# Editing a minibinder against a DUF3572 family protein

Target, a DUF3572 family protein from Alphaproteobacteria: MTRGTVLSQVETEILEEAASSLGHYGRAAEAALARLKGADAGNRPALLQNAADAVWAFLIQREFCGMRDHRFIIREMDIPRSVLNRMGAIRRKKVQQK

Starting binder, 91 residues: MAKKKKDDDDDDEEEIAEAYLKPLLKLLLKILPIGVLDGDPEEAEEVEAEFNKYYNKLRKKAKKKGDKDLLEILDYLQDLADRIEEYMENQ

Predicted complex (target, then binder):
Amino acid sequence: MTRGTVLSQVETEILEEAASSLGHYGRAAEAALARLKGADAGNRPALLQNAADAVWAFLIQREFCGMRDHRFIIREMDIPRSVLNRMGAIRRKKVQQK
Amino acid sequence: MAKKKKDDDDDDEEEIAEAYLKPLLKLLLKILPIGVLDGDPEEAEEVEAEFNKYYNKLRKKAKKKGDKDLLEILDYLQDLADRIEEYMENQ
């Protein structure tokens, strides 16, 4: 009996799919970070949130692929502290609009 | 206790893998881009509801068979889904 062979084939296939999309998430995070560098006062809050979302999704995809330590990639992509702080903060325009 | 023939065990494993686990994993991979990157929370909720439907059916099958490895996989997938949902609600 091929114990677990079908399950491990599915796990391998999905990990390969997740890993193959990892470059897309990384490029999306890089693009969002680049747009943030070009922000002005009017669009910076939105661009900051977009960068936080893209970076967060990239880090989660990395965790799905087994890479749970983010210190290296945070350094390699020069992710600003403001983005990291936003990842843990407010979403969905809660707020104080004026 | 009356189990069916040995062929049922092989069919059950293939059914679990192809009909439940694979769709479940593909749905999980969709929640990130739809819910976080695209900002379409209504579509993300629909995908999440379908994920939960497959998850609940598969967890019930895994418990019935006493499949500890599959239950561990399901716990991990649920943790990831919960973290994505929490981000969408609070971030």

The binder's helix 1 runs along the target from Val6 to Tyr25 and reaches a hydrophobic patch around Trp56 and Phe64. Its helix 3 meets the same patch and the target's acidic Asp53 and Glu63. All structures and binding effects here are computed, not measured. Each step edits the best design so far and is compared with it.

## Both contact helices

Is p.Glu13Tyr/p.Tyr87Met predicted to bind more strongly, more weakly or the same? Binder Glu13 hydrogen-bonds to the target's Gly4 backbone and touches Val6, while binder Tyr87 hydrogen-bonds to Asp53 and lies against Trp56. Much more weakly, with no reliable placement. Methionine cannot replace the tyrosine hydroxyl, but either edit could be responsible.

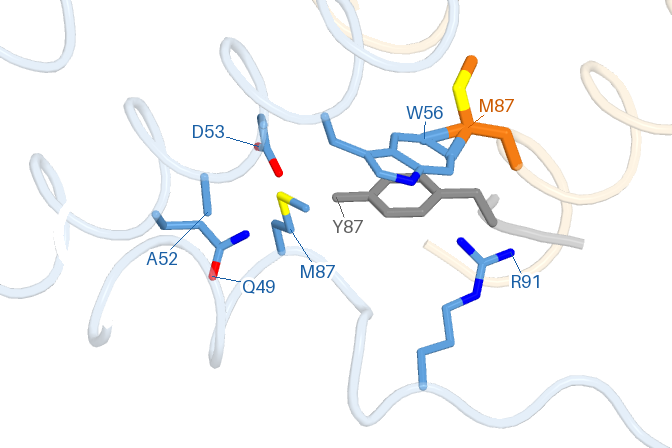
Close-up of p.Tyr87Met near target Asp53 and Trp56, with the old side chain gray, the new one orange and target residues blue. In every panel, a dashed line is a polar contact in that particular model; only those that persist from model to model count as bonds in the text.

What is the expected outcome of p.Pro33Val/p.Met88Asn? Binder Pro33 grazes the target's Tyr25, and Met88 has no consistent partner. Probably greatly diminished binding, and the docking becomes uncertain. Contacts do not explain this; the binder's own shape may depend on these residues.

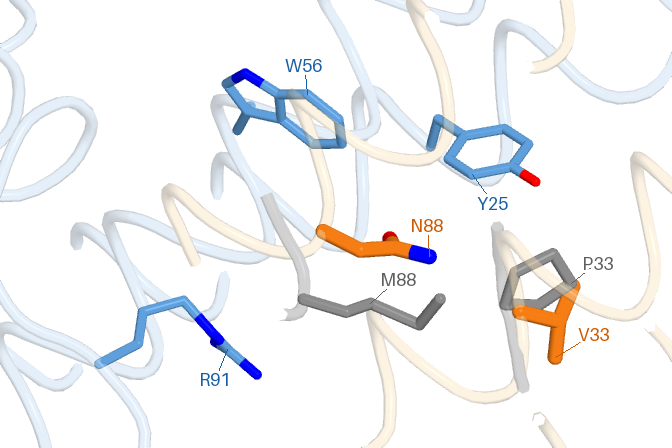
The p.Pro33Val/p.Met88Asn variant overlaid on the earlier pose, near target Tyr25, Trp56 and Arg91.

How would p.Leu29Ile/p.Leu32Met change engagement with the target? Binder Leu29 rests on the target's Glu17, Ala18 and Phe64, and Leu32 sits among Tyr25, Trp56, Ala57 and Ile60. Predicted engagement weakens sharply, leaving no dependable pose. Both replacements are hydrophobic, which suggests that shape matters at one or both positions.

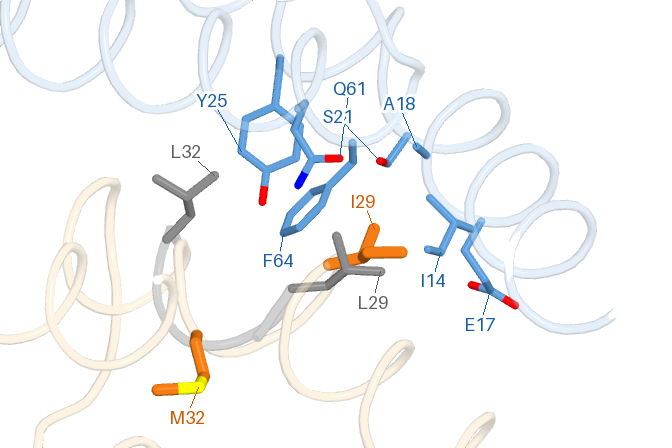
Close-up of p.Leu29Ile/p.Leu32Met with target Glu17, Ala18, Tyr25 and Phe64.

What happens to predicted affinity with p.Lys22Arg/p.Tyr76Asn? Binder Lys22 touches the target's Val10 and forms a salt bridge with its Glu13, while Tyr76 hydrogen-bonds to the Glu63 backbone. It rises, and both edits carry forward. Arg22 keeps the same partners, Asn76 has no lasting contact, and binder Ala17 gains target Leu7. The binder may seat better, though neither edit can be credited alone.

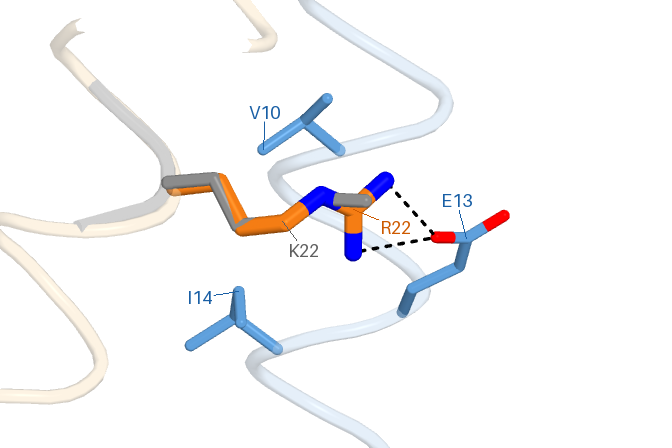
Close-up of p.Lys22Arg with target Val10, Glu13 and Ile14.

## The ends of the interface

Does p.Glu13Leu make a stronger, weaker or unchanged binder in the model? Binder Glu13 now touches the target's Leu7 and still bonds to the Gly4 backbone. A much weaker one. Leu13 touches only Arg3, and although binder Ile73 gains target Glu11, Ala17 loses Val6 and Leu7, and Arg22 loses Val10. Losing the hydrogen bond may let this end of the helix shift.

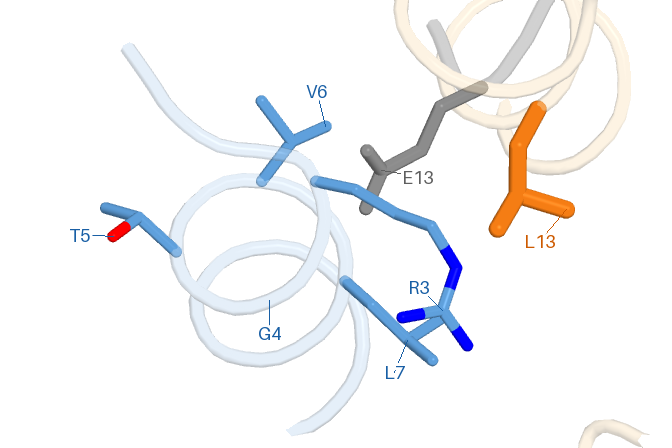
Close-up of p.Glu13Leu beside target Arg3 through Leu7.

What binding is expected from p.Leu37Val? Binder Leu37 nestles against the target's Tyr25, Ala54 and Ala57. Probably far poorer binding, with no trustworthy complex. Valine is shorter and likely cannot reach the surface formed by those small alanines.

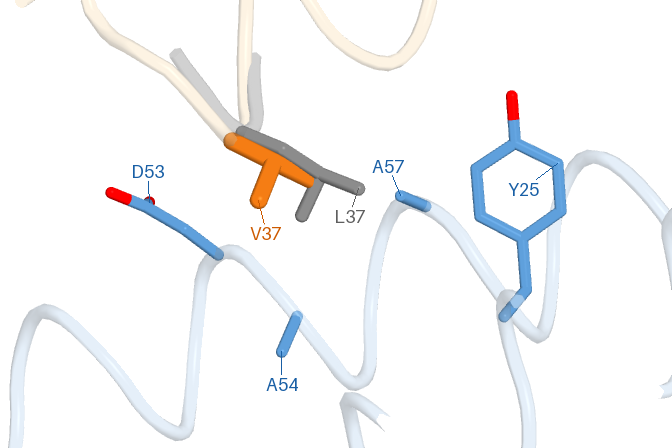
Close-up of p.Leu37Val with target Tyr25, Ala54 and Ala57.

How would p.Ala17Met/p.Arg22Asp affect engagement? Binder Ala17 faces the target's Val6 and Leu7, while Arg22 contacts Val10 and pairs with target Glu13. Modelled engagement is far weaker, and the binder's position is unresolved. Aspartate would repel that glutamate and methionine may crowd its neighbors, but the effects cannot be separated.

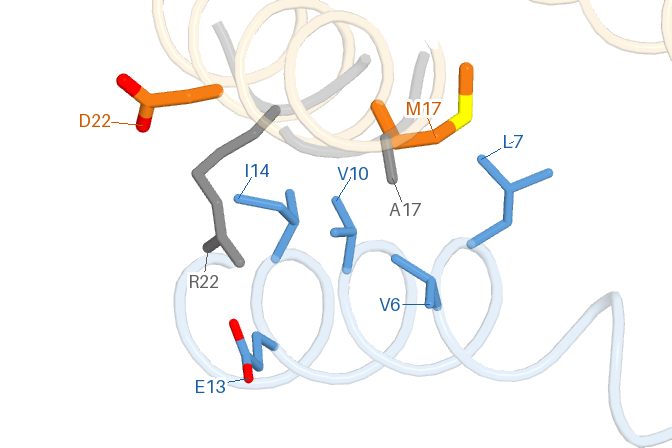
The p.Ala17Met/p.Arg22Asp variant overlaid on the earlier pose, near target Val6, Leu7, Val10 and Glu13.

How does predicted affinity respond to p.Tyr87Lys? Binder Tyr87 bonds to the target's Asp53 and also contacts Trp56 and Ile90. It falls steeply, and no convincing pose emerges. Lysine could in principle pair with aspartate, so the result suggests that charge cannot substitute for tyrosine's ring and hydroxyl.

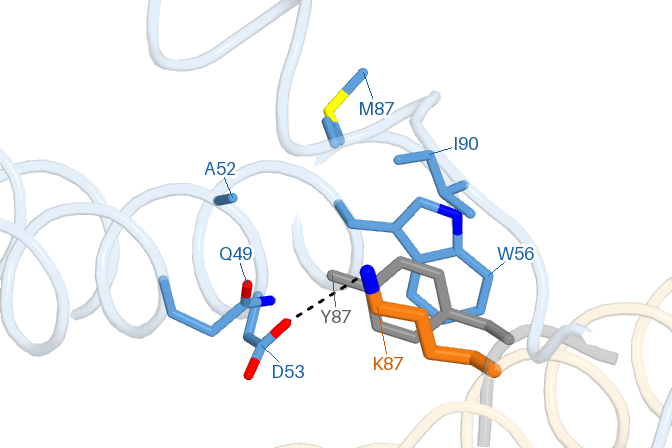
Close-up of p.Tyr87Lys with target Asp53, Trp56 and Ile90.

Where does p.Ala17Val fall in the predictions: stronger, weaker or unchanged? Binder Ala17 lies against the target's Val6 and Leu7. Much weaker. Val17 trades Leu7 for Val10, and binder Lys26 loses target Ile14. The added bulk probably nudges the helices out of position, as methionine may have done.

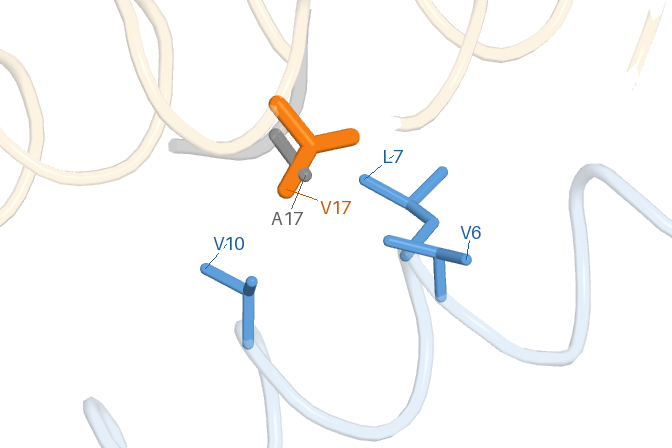
Close-up of p.Ala17Val with target Val6, Leu7 and Val10.

## The middle of helix 1

What outcome is expected for p.Leu28Ile/p.Leu29Met? Both binder leucines touch the target's Phe64, and Leu29 also meets Ile14, Glu17 and Ala18. Probably unchanged binding, so the edits are not kept. Ile28 holds Phe64, Met29 retains everything but Ile14, and binder Ile73 picks up target Glu11. Flexible methionine seems able to fill much of leucine's space.

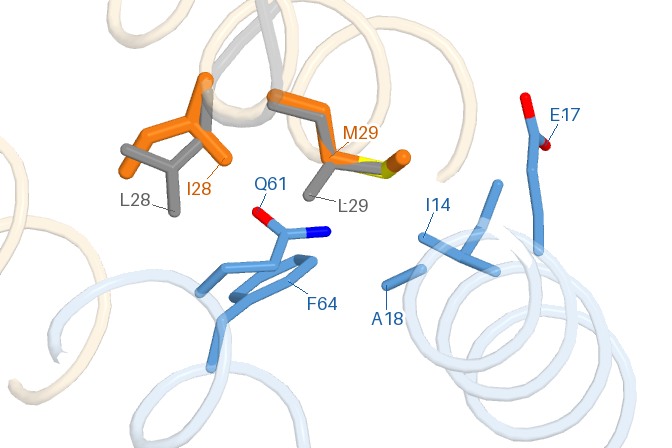
Close-up of p.Leu28Ile/p.Leu29Met with target Ile14, Glu17, Ala18 and Phe64.

What would p.Glu18His/p.Leu21Phe do to engagement? Binder Glu18 only brushes the target's Val10, while Leu21 rests on Leu7 and Val10. Predicted engagement strengthens, and this becomes the best design so far. His18 lies against Val6, and Phe21 adds Glu11 to leucine's partners. The rings probably cover more of this largely nonpolar surface, though their separate contributions are unknown.

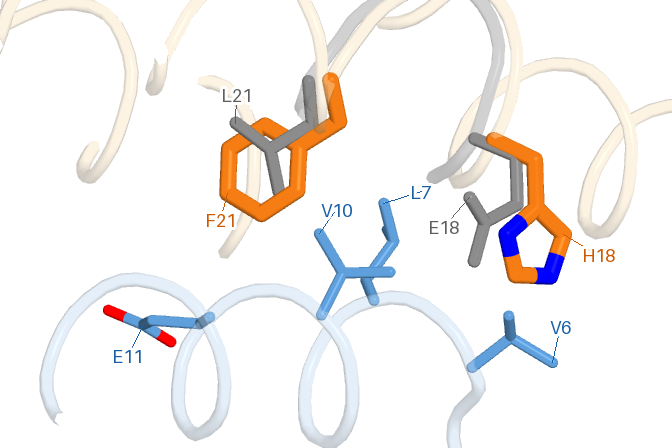
Close-up of p.Glu18His/p.Leu21Phe with target Val6, Leu7, Val10 and Glu11.

## Helix 3 and the tail

Which way does predicted affinity move with p.Gln91Asn? Gln91, the binder's terminal residue, makes only glancing contact with the target's Asp53. It drops sharply, and the model cannot settle on a placement. So faint a contact does not explain the loss.

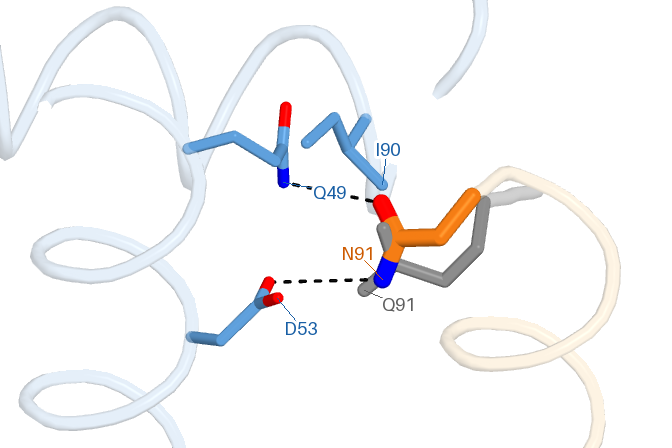
Close-up of p.Gln91Asn near target Gln49, Asp53 and Ile90.

Is computed binding stronger, weaker or the same with p.Glu86Asp? Binder Glu86 has no regular partner on the target. About the same, and the edit is dropped. Asp86 also lacks a partner, so shortening the side chain while keeping its charge probably matters little.

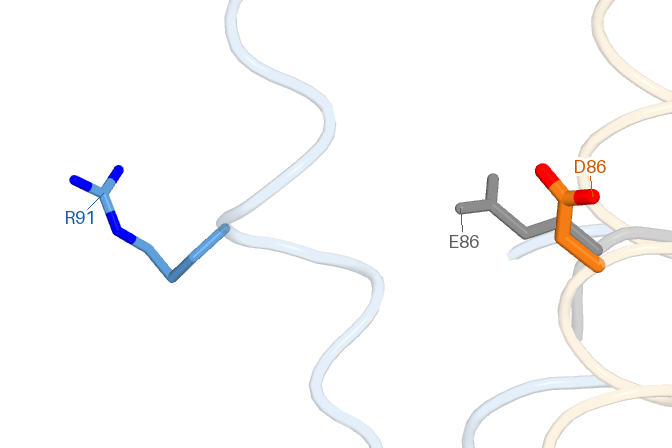
Close-up of p.Glu86Asp near target Arg91.

What is the likely result of p.Leu77Tyr? Binder Leu77 just reaches the target's Phe64. Binding is predicted to improve, and the edit carries forward. Tyr77 lies against Phe64 and Glu11 and hydrogen-bonds to the latter. Binder Leu25 also gains Glu11, while Leu80 loses Ile60. Tyrosine seems to suit this mixed site, offering a ring to the phenylalanine and a hydroxyl to the acid.

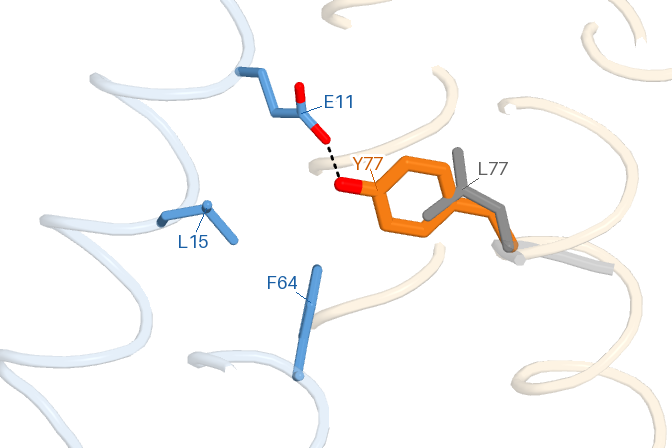
Close-up of p.Leu77Tyr with target Glu11, Leu15 and Phe64.

## The hydrophobic face and its rim

How would engagement change with p.Phe21Ser/p.Arg83Lys? Binder Phe21 covers the target's Leu7, Val10 and Glu11, and Arg83 forms a salt bridge with Glu63. It is predicted to weaken greatly, with no credible docking. Serine would leave nonpolar surface uncovered, although lysine's shorter reach may contribute too.

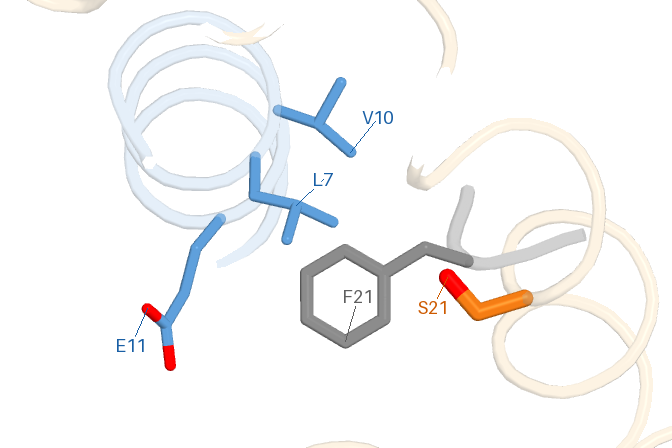
The p.Phe21Ser edit overlaid on the earlier pose, with target Leu7, Val10 and Glu11.

What change in predicted affinity follows p.Leu29Ile/p.Tyr87Trp? Binder Leu29 contacts the target's Ile14, Glu17, Ala18 and Phe64, while Tyr87 bonds to Asp53 beside Trp56 and Ile90. It falls a long way, and the pose is uncertain. Isoleucine branches close to the backbone, and tryptophan is bulkier than tyrosine and lacks its hydroxyl; either could spoil the fit.

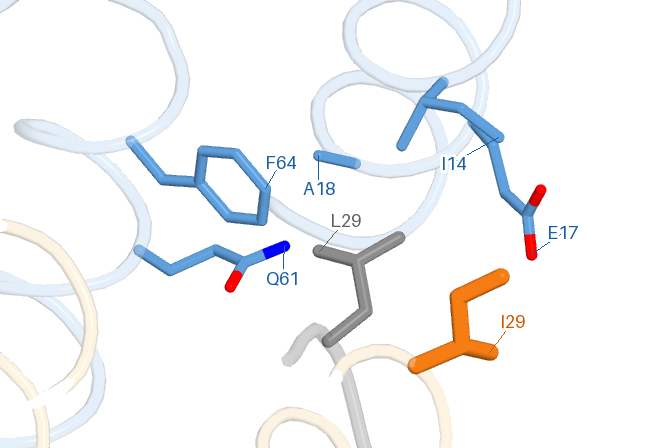
The p.Leu29Ile edit overlaid on the earlier pose, with target Ile14, Glu17, Ala18 and Phe64.

Is p.Leu29Ile/p.Leu32Asp a stronger, weaker or equivalent binder by prediction? Binder Leu29 has those same partners, and Leu32 is surrounded by the target's Tyr25, Trp56, Ala57, Ile60 and Gln61. Far weaker, without a dependable placement. Burying a charge at position 32 is likely costly. Ile29 is also suspect, since every variant carrying it fares badly, but it never appears alone.

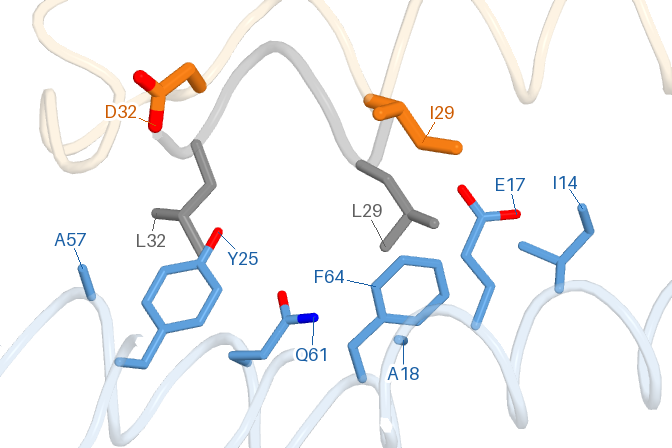
The p.Leu29Ile/p.Leu32Asp variant overlaid on the earlier pose, near target Ala18, Tyr25, Ala57 and Phe64.

## The whole interface

The best design overall carries p.Glu18His/p.Leu21Phe/p.Lys22Arg/p.Tyr76Asn/p.Leu77Tyr. It is predicted to bind far better than the starting design, with a confidently modelled interface.

Final binder: MAKKKKDDDDDDEEEIAHAYFRPLLKLLLKILPIGVLDGDPEEAEEVEAEFNKYYNKLRKKAKKKGDKDLLEILDNYQDLADRIEEYMENQ

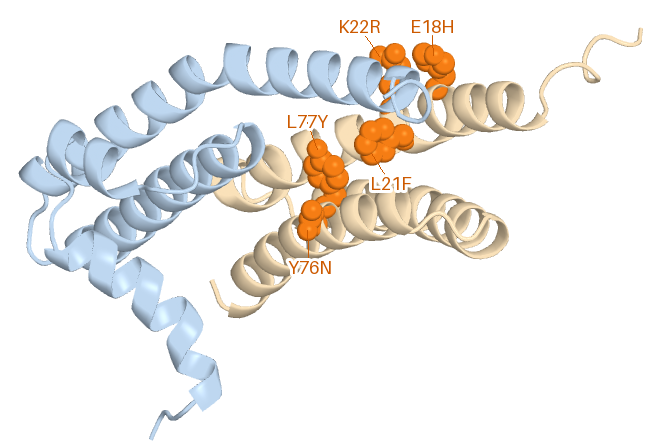
The final complex, with the target pale blue, the binder pale orange and side chains that differ from the start as orange spheres.

What does this target want from a binder? The predictions favor a continuous hydrophobic face: leucines at binder positions 25, 28, 29, 32 and 37 against the target's Ile14, Tyr25, Trp56, Ala57 and Phe64, with Ile28 and Met29 tolerated together. Along the target's Val6, Leu7 and Val10, they favor a small Ala17 beside the rings of His18 and Phe21.

The target's acids are best met by binder Tyr77 at Glu11 and Tyr87 at Asp53, each combining packing with a hydrogen bond. The favored design also keeps positive charges at 22, 26 and 83, opposite target Glu13, Glu17 and Glu63.

The predictions argue against extra bulk at binder position 17, a shorter side chain at 37, leucine at 13, lysine at 87 and, for unclear reasons, asparagine at 91. Paired edits also cast doubt on isoleucine at 29, serine at 21 and aspartate at 22 or 32.